Side-chain requirements of a nanobody directed at 4-carboxymuconolactone decarboxylase

The target is 4-carboxymuconolactone decarboxylase from Pseudomonadota, represented by this sequence: MKDAMERGLAVFEQLRGAERARNMADSMTDGKFGASMAALSIDFVFGSVWAREGLDRRARSLVTLGILIALRQRDELKNHVRIALTNGLSMGEIEEVMIQASVYAGFPAAHTASNAAAEVLEALEIERGSAVNGR

The starting binder is a nanobody of 119 residues: QVQLVESGGGLVQAGGSLRLSCGASGTILDFDVMGWYRQASGKQRELVASILSNGRTNYADSVKGRFTISRDNAKNTVYLQMNSLKPEDTAVYYCKAADVDGGTISLYWGQGTQVTVSS

Here is the predicted structure of the unmutated complex.
Amino acid sequence: MKDAMERGLAVFEQLRGAERARNMADSMTDGKFGASMAALSIDFVFGSVWAREGLDRRARSLVTLGILIALRQRDELKNHVRIALTNGLSMGEIEEVMIQASVYAGFPAAHTASNAAAEVLEALEIERGSAVNGR
Amino acid sequence: QVQLVESGGGLVQAGGSLRLSCGASGTILDFDVMGWYRQASGKQRELVASILSNGRTNYADSVKGRFTISRDNAKNTVYLQMNSLKPEDTAVYYCKAADVDGGTISLYWGQGTQVTVSS
């Protein structure tokens, strides 16, 4: 099996892109503050958790969005709205996550999350109820 | 300092084709979306087509079936293949890119390239 570090960089690239993956790989070994956290992130978060086969990438995004809504992590939520689209979620499915979370995380947290998601979706030219490519 | 540079515009006969290109100058970024807008004389700027980094596309109804957007993520370049051109496609075409990172949303625009479709 590939080691978790190699697997983690590959997964990270698939989720965040080649330039960010290259920058992450460099930061892991540059000896600066944060290098150890970058290495742990690649090894554990991406290589040992996101890479697991027990849930597919769509399902992992759904879980992640729900947690970030509840923890009111607005900036990381924006990153994961973008990642969720990469993993195949629709705007409608992302909206359903906000609705579901309102019941268990509270309406104010879900509302804040909905506003953050709207900013990302608008920037990416994704409109409510519309399918990408007209489908 | 990100600069988007369009190319491939020009004069073409109705029914003809053009291929527009847009690339980032001086900097390489992982753009989350790239796309094309157009503005005809006296009209508002409108979305023509956009494409996400994962290949998902969106098209204006007026160009579906005639225009195809594609991107080369390694070069941060977006292309617009315009087929079956009509005089109403005459406009300045603008490239757009956007990036979402750490809660920051950055928007970039090109300077535009003229497309003129003669009857």
């Amino acid at each position: 099996m590939k080691d978790a570090m190699e697997r983690g960089l590959a997964v990270f690239e698939q989720l965040r892109g080649a330039e960010r993956a290259r920058n992450m790989a460099d930061s892991m070994t540059d000896g600066k503050f944060g290098a150890s956290m970058a290495a742990l992130s690649i090894d554990f978060v991406f290589g040992s958790v996101w890479a697991r086969e027990g849930l597919d990438r769509r399902a992992r995004s759904l879980v992640t969005l729900g947690i970030l809504i509840a923890l009111r992590q607005r900036d990381e939520l924006k990153n994961h709205v973008r990642i969720a689209l990469t993993n195949g979620l629709s705007m409608g499915e992302i909206e359903e996550v906000m609705i579901q979370a309102s019941v268990y995380a509270g309406f104010p947290a879900a509302h804040t999350a909905s506003n953050a998601a709207a900013e990302v979706l608008e920037a990416l030219e994704i409109e409510r109820g519309s399918a990408v490519n007209g489908r | 300092q990100v600069q988007l540079v369009e190319s491939g515009g020009g004069l073409v006969q109705a029914g003809g084709s053009l291929r527009l290109s847009c690339g980032a100058s001086g900097t390489i970024l992982d753009f989350d979306v790239m796309g094309w807008y157009r503005q005809a004389s006296g009209k508002q700027r409108e979305l023509v087509a956009s494409i996400l980094s994962n290949g998902r596309t969106n098209y204006a109804d007026s160009v579906k079936g005639r225009f195809t957007i594609s991107r080369d993520n390694a070069k941060n370049t977006v292309y617009l293949q315009m087929n079956s051109l009509k005089p109403e496609d005459t406009a300045v075409y603008y490239c757009k890119a956007a990036d979402v990172d750490g809660g920051t949303i950055s928007l970039y625009w090109g300077q535009g390239t003229q497309v003129t479709v003669s009857s």

The site comprises helices and adjoining loops in three stretches of the target: Arg16 to Arg20, Asp75 to Ser90, and Glu119 to Ser130. Charged side chains, including Arg20, Arg82 and Glu125, accompany the nonpolar Leu85, Val120, Ala123, Leu124 and Ile126. The binder meets this surface with its three complementarity-determining regions (CDRs) and part of its framework. Both chains are numbered sequentially, without an antibody numbering scheme. Every structure and binding effect described here is predicted by computation rather than measured.

The first design carries p.Asp32Glu in CDR1 and is predicted to engage the target less strongly than the starting binder. Asp32 lies against the target's Arg82 and forms a salt bridge with it. Glutamate keeps the charge but is one methylene longer, so spacing may matter, although the variant cannot be placed reliably enough to tell. Aspartate is retained.

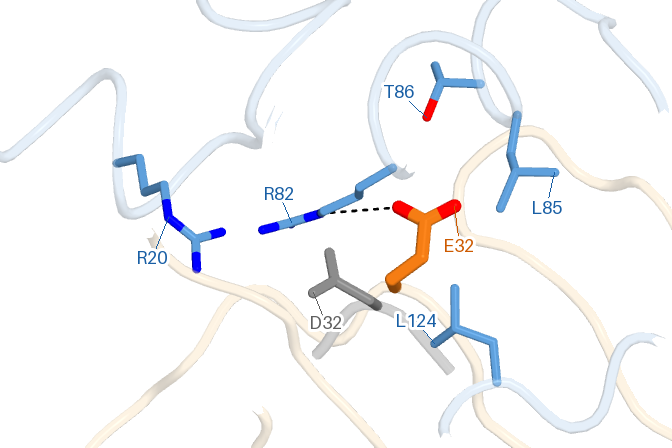
Replacement p.Asp32Glu near target Arg20 and Arg82, with the old side chain gray, the new one orange and target residues blue. Only one of the repeated predictions is pictured each time, with dashes for its possible hydrogen bonds; the text follows the consensus of the predictions, so the two can differ.

With p.Ile105Thr in CDR3, predicted affinity is seemingly lower than that of the starting binder. Ile105 rests on target Glu119, Val120 and Ala123, whereas the position of the threonine is uncertain. A smaller, hydroxyl-bearing side chain probably covers this largely nonpolar helical surface less well.

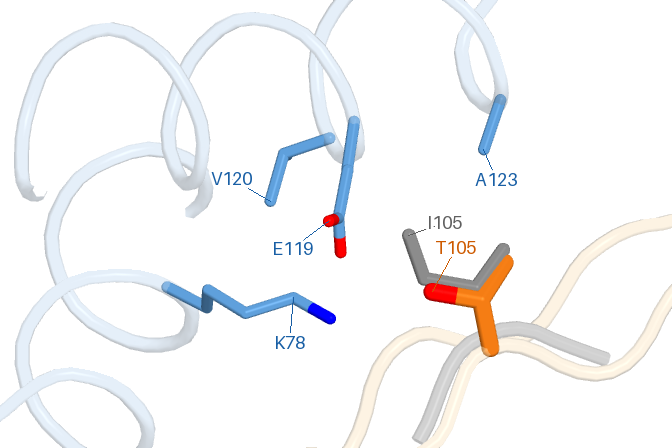
Replacement p.Ile105Thr beside target Glu119, Val120 and Ala123.

The p.Leu107Met variant, modelled in complex with the target, seems no different as a binder. In CDR3, Leu107 only grazes target Ala123, and the more flexible methionine settles against it. The closer contact brings no evident benefit, and the starting sequence remains the best design so far.

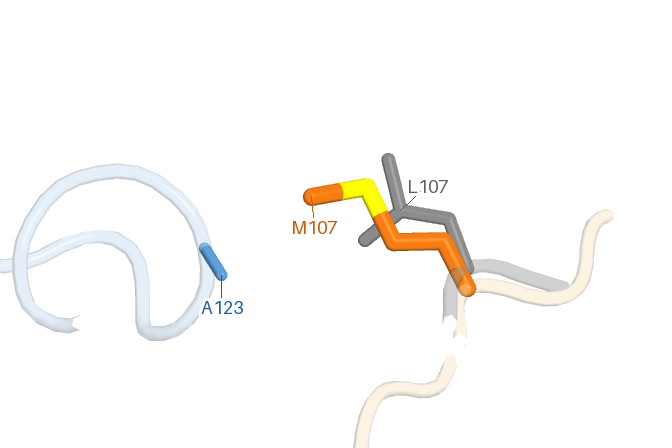
Replacement p.Leu107Met beside target Ala123.

The binder with p.Ser53Thr + p.Gly102Ala + p.Ile105Val roughly matches the best design so far in predicted binding. In CDR2, Thr53 forms a hydrogen bond to target Arg82, where serine has no lasting contact. Ala102 preserves a backbone hydrogen bond to target Asn79, and the binder's Gly103 gains one. Val105 keeps contact with target Val120 but gives up Glu119 and Ala123. Gains and losses may cancel, and the set is not adopted.

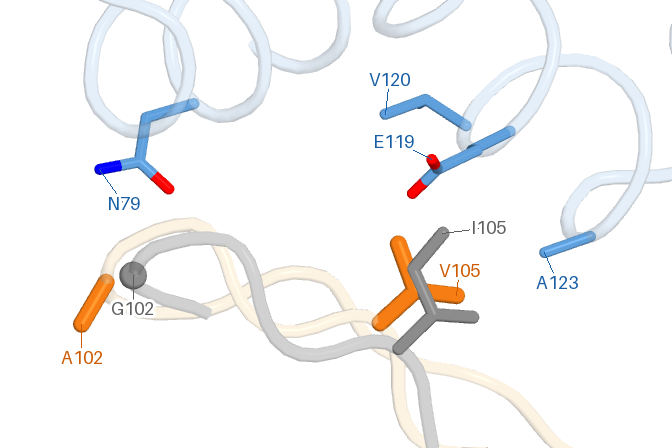
Replacements p.Gly102Ala + p.Ile105Val with target Asn79, Glu119, Val120 and Ala123.

The p.Val33Ala variant is predicted to engage the target more strongly than the best design so far. Both side chains sit against target Leu124 from CDR1, so the contacts alone do not explain the gain. One possibility is that a methyl group supplies the nonpolar contact with less crowding than branched valine. Ala33 is carried forward.

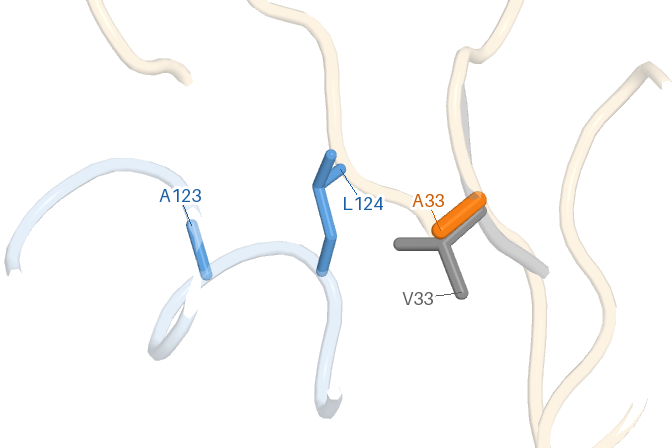
Replacement p.Val33Ala beside target Ala123 and Leu124.

For p.Gly55Trp + p.Arg56Phe + p.Tyr59His, all in CDR2, computed affinity appears about the same as that of the best design so far. Gly55 scarcely reaches target Arg135, while tryptophan lies on Leu85 and Thr86. Phe56 forfeits arginine's hydrogen bonds to the target backbone at Leu85 and Leu89, and position 59 has no stable contact in either form. The binder's Leu52 also shifts from target Ile126 to Leu85, and its Leu47 leaves target Glu125. New packing may offset the lost bonds, and none of these replacements is kept.

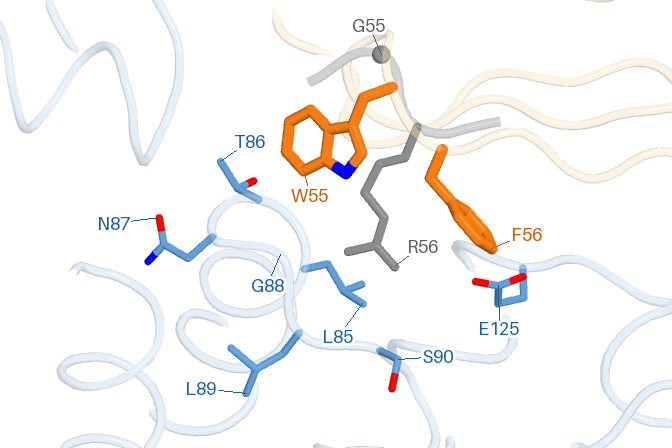
Replacements p.Gly55Trp + p.Arg56Phe near target Leu85, Thr86 and Leu89.

Modelled with the target, the p.Leu52Phe + p.Ser53Thr + p.Leu107Lys variant is seemingly a stronger binder. In CDR2, Leu52 contacts target Ile126, whereas phenylalanine spans Leu85, Leu124 and Ile126. Thr53 brushes target Arg82 and Thr86, and Lys107 rests on Ala123, as leucine does in the Ala33 design. The salt bridge from binder Asp99 to target Arg20 is lost. Wider hydrophobic coverage by the ring is a plausible contribution, but this design cannot separate the three replacements. All are carried forward.

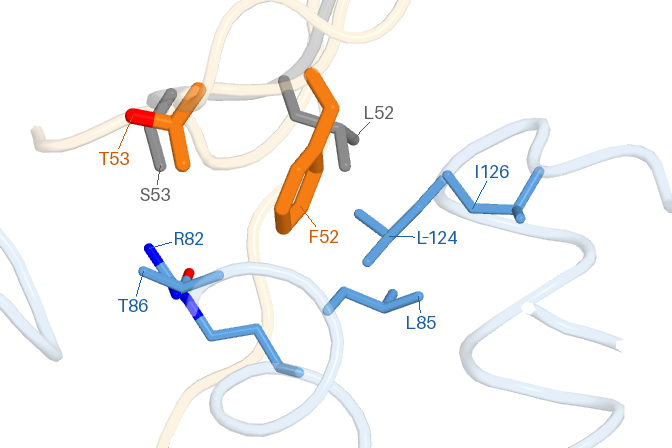
Replacements p.Leu52Phe + p.Ser53Thr with target Arg82, Leu85, Thr86, Leu124 and Ile126.

The binder with p.Asp30Ser is predicted to underperform this new best design. In CDR1, Asp30 fits against target Gly17, Glu19 and Arg20, hydrogen bonds to the backbone from Ala18 to Arg20, and bonds to Arg20 through its own backbone. Serine offers only a bond from its backbone to Glu19. Contacts shift elsewhere, including a restored Asp99 salt bridge, but apparently do not make up for a carboxylate suited to accepting bonds from backbone amides.

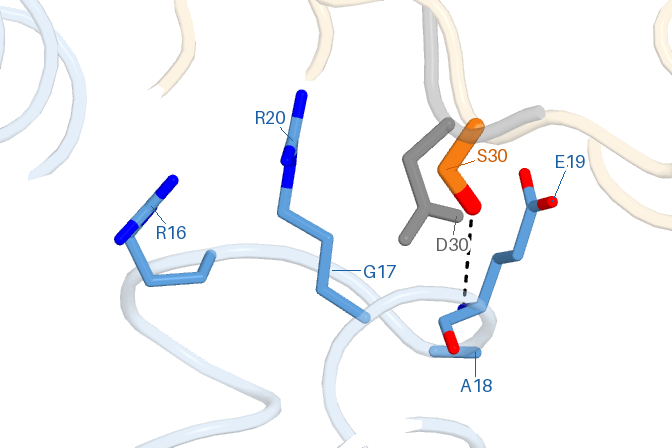
Replacement p.Asp30Ser beside the target segment from Arg16 to Arg20.

The p.Phe52Leu + p.Val100Gln + p.Gly103Tyr variant is expected to engage the target far less strongly than the best design so far. It removes the ring at position 52 and puts a polar amide in place of CDR3's Val100, which nestles among target Lys78, Arg82, Val120 and Leu124. It also adds bulk where Gly103 skims target Asp75, Lys78 and Asn79. No dependable arrangement of the complex emerges, and any of these changes could be responsible.

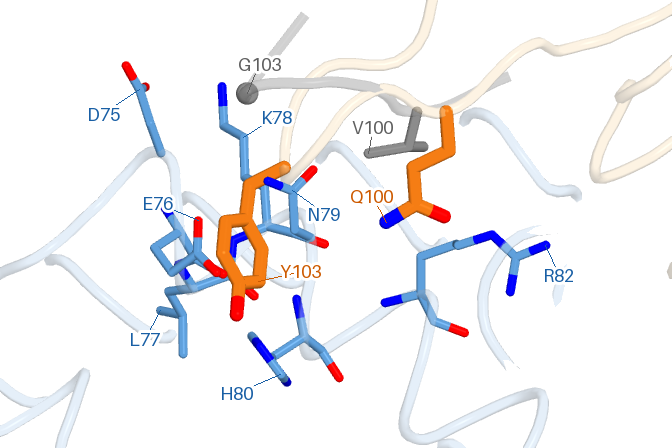
Replacements p.Val100Gln + p.Gly103Tyr, superimposed on the earlier design's pose, near target Asp75, Lys78, Asn79 and Arg82.

With p.Asp30Tyr + p.Ser50Tyr + p.Gly103Glu, predicted affinity appears far lower than that of the best design so far. The Asp30 carboxylate is removed, a large ring replaces the small CDR2 serine lying against target Glu125, and position 103 acquires a charge near target Asp75 and Lys78. Lost hydrogen bonds and crowding are both plausible, but the new contacts cannot be assigned with confidence.

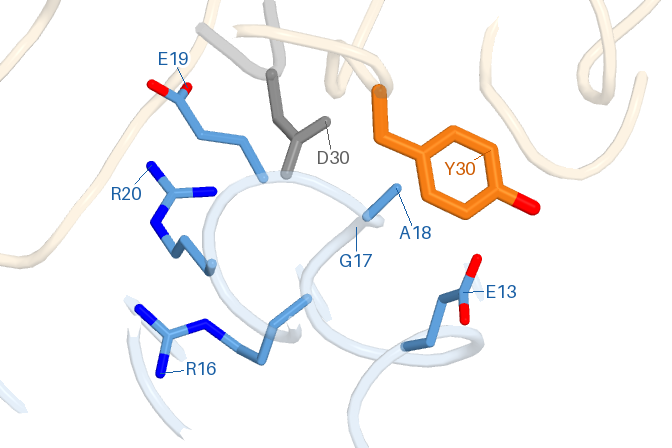
Replacement p.Asp30Tyr with target Glu13 and Arg16 to Arg20.

The p.Asp30Val + p.Asn58Gly + p.Ile105Phe variant, once modelled, seems a far weaker binder. Valine cannot reproduce the side-chain hydrogen bonds of Asp30. Glycine removes the CDR2 asparagine that bonds to the backbone of target Glu125 and touches Glu127, while phenylalanine enlarges the residue facing Glu119 and Val120. The variant's placement is unresolved, and the loss cannot be divided among the replacements.

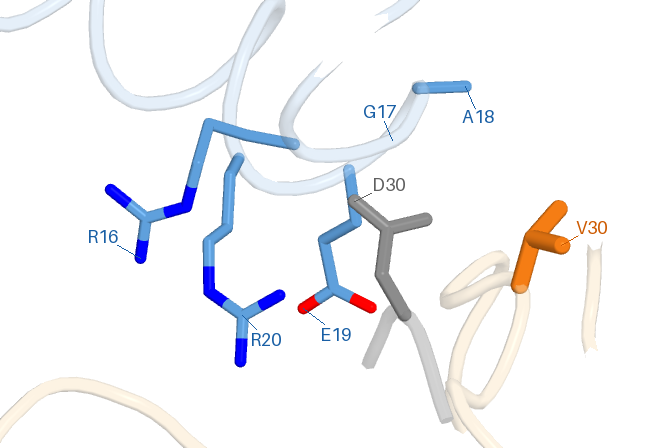
Replacement p.Asp30Val beside target Gly17, Ala18, Glu19 and Arg20.

The binder with p.Ala98Gly falls far short of the best design so far in predicted binding. Either residue at this CDR3 position makes only glancing contact with target Ala123 and Leu124, and the differences arise elsewhere. Binder Asp30 stops packing against target Arg20 and, while gaining a backbone bond to Glu19, comes close to its negative charge. Binder Ile28 leaves Glu19 and Asn58 loses its bond to target Glu125, although the Asp99 salt bridge returns. The alanine may support a loop shape that flexible glycine holds poorly.

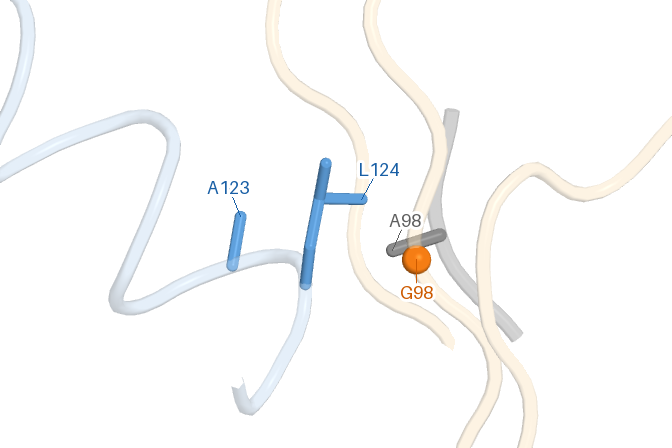
Replacement p.Ala98Gly near target Ala123 and Leu124.

Taken alone, p.Ile105Phe gives a binder predicted to engage the target far less strongly than the best design so far. Isoleucine fits against target Glu119 and Val120, whereas the phenylalanine variant has no trustworthy bound geometry. Together with the threonine and valine designs, this suggests that the helix surface suits a branched aliphatic side chain of modest size.

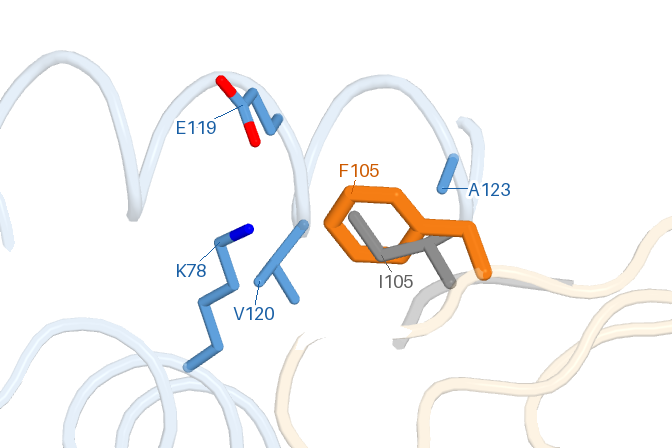
Replacement p.Ile105Phe with target Lys78, Glu119, Val120 and Ala123.

Seemingly, the computed affinity of the p.Thr57Leu variant is about the same as that of the best design so far. Thr57 in CDR2 has marginal contact with target Ser130, and leucine has none that persists, as might be expected at the edge of an interface. The Asp99 salt bridge reappears without evident advantage, and threonine stays.

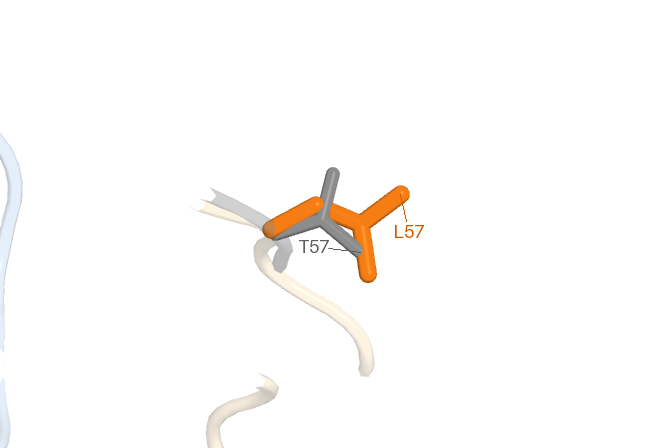
Replacement p.Thr57Leu, with no target residue near enough to be drawn.

The p.Asp30Ile variant, modelled in the complex, is seemingly a weaker binder. Isoleucine only brushes target Glu19 and makes none of aspartate's hydrogen bonds. Binder Phe52 also loses target Ile126, and Val100 loses target Lys78, while the Asp99 bridge returns. Since neither a small polar residue nor a hydrophobic one substitutes well, the carboxylate itself is probably what matters.

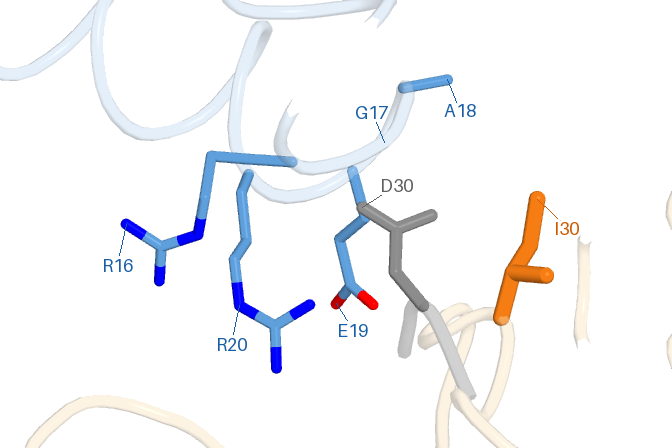
Replacement p.Asp30Ile alongside target Arg16 to Arg20.

The binder with p.Lys96Ala is computed to underperform the best design so far. At the base of CDR3, Lys96 lies along target Glu125, forms a salt bridge with it and hydrogen bonds to the backbone of Ala123. Alanine reaches neither. The binder's Lys107 takes over both polar interactions and the Asp99 bridge returns, but packing at target Glu19, Arg20 and Glu127 is lost. The charge appears more useful when supplied from position 96.

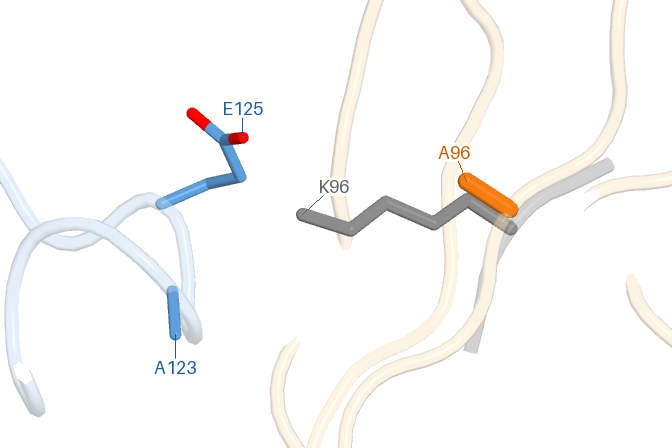
Replacement p.Lys96Ala with target Ala123 and Glu125.

The p.Phe52Lys variant is predicted to engage the target far less strongly than the best design so far. A flexible, charged side chain replaces the ring that covers target Leu85, Leu124 and Ile126. Burying that charge among nonpolar residues would probably be costly, although the modelled complex is too uncertain to show where lysine lies.

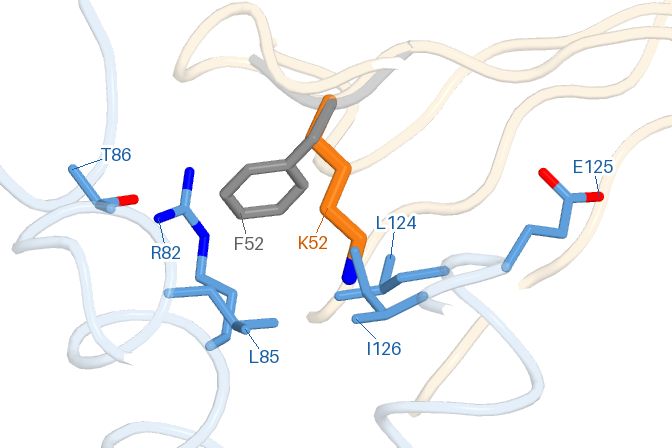
Replacement p.Phe52Lys, superimposed on the earlier design's pose, near target Leu85, Leu124 and Ile126.

For p.Phe52Ile, predicted affinity appears far lower than that of the best design so far. Isoleucine retains target Leu124 and Ile126 but does not reach Leu85. Binder Lys96 also loses its bond to target Ala123, and Val100 its contact with Leu124. Hydrophobicity alone thus seems insufficient, and the breadth of the ring may both cover the patch and help seat CDR3.

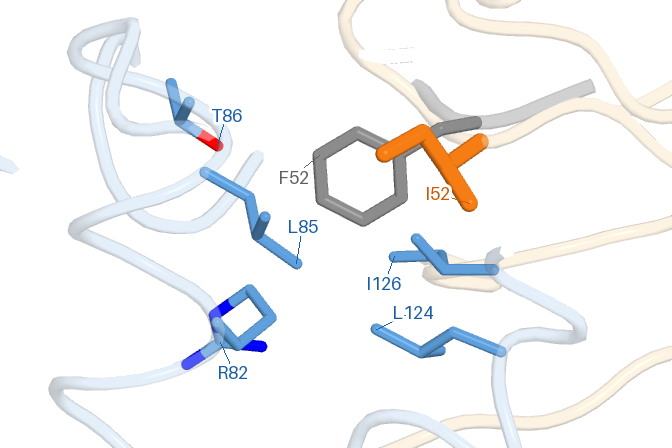
Replacement p.Phe52Ile beside target Leu85, Leu124 and Ile126.

The best design overall carries p.Val33Ala + p.Leu52Phe + p.Ser53Thr + p.Leu107Lys. It is predicted to bind far better than the starting nanobody, with moderate confidence in the modelled interface. Its sequence is: QVQLVESGGGLVQAGGSLRLSCGASGTILDFDAMGWYRQASGKQRELVASIFTNGRTNYADSVKGRFTISRDNAKNTVYLQMNSLKPEDTAVYYCKAADVDGGTISKYWGQGTQVTVSS

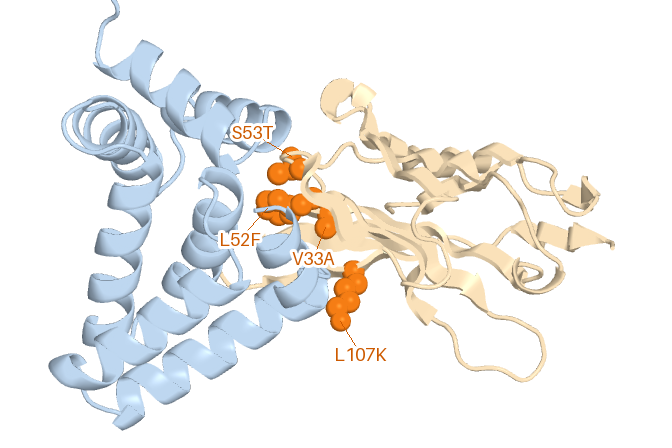
The final complex, with the target pale blue, the binder pale orange and side chains that differ from the start as orange spheres.

Taken together, the predictions favor a binder that covers the target's nonpolar residues with closely sized side chains and anchors itself by polar contacts on either side. They favor phenylalanine at position 52, across target Leu85, Leu124 and Ile126, alanine at 33 against Leu124, and a branched aliphatic residue at 105 against Val120. The binder's Val100 shares this surface, although it is never varied alone. The preferred polar anchors are Asp30 on the target backbone from Ala18 to Arg20, Asp32 at Arg82 and Arg20, and Lys96 at Glu125. Ala98 is favored despite having little direct contact.

The predictions argue against removing the carboxylate at 30, lengthening it at 32, placing a charged or smaller side chain at 52, removing the lysine at 96, introducing glycine at 98, or making 105 polar or aromatic. Large residues at 50 and 103 are suspect, but only on the evidence of combined replacements. Leucine at 57 and methionine at 107 make little difference, and an added contact such as the Asp99 salt bridge does not by itself signal stronger predicted binding.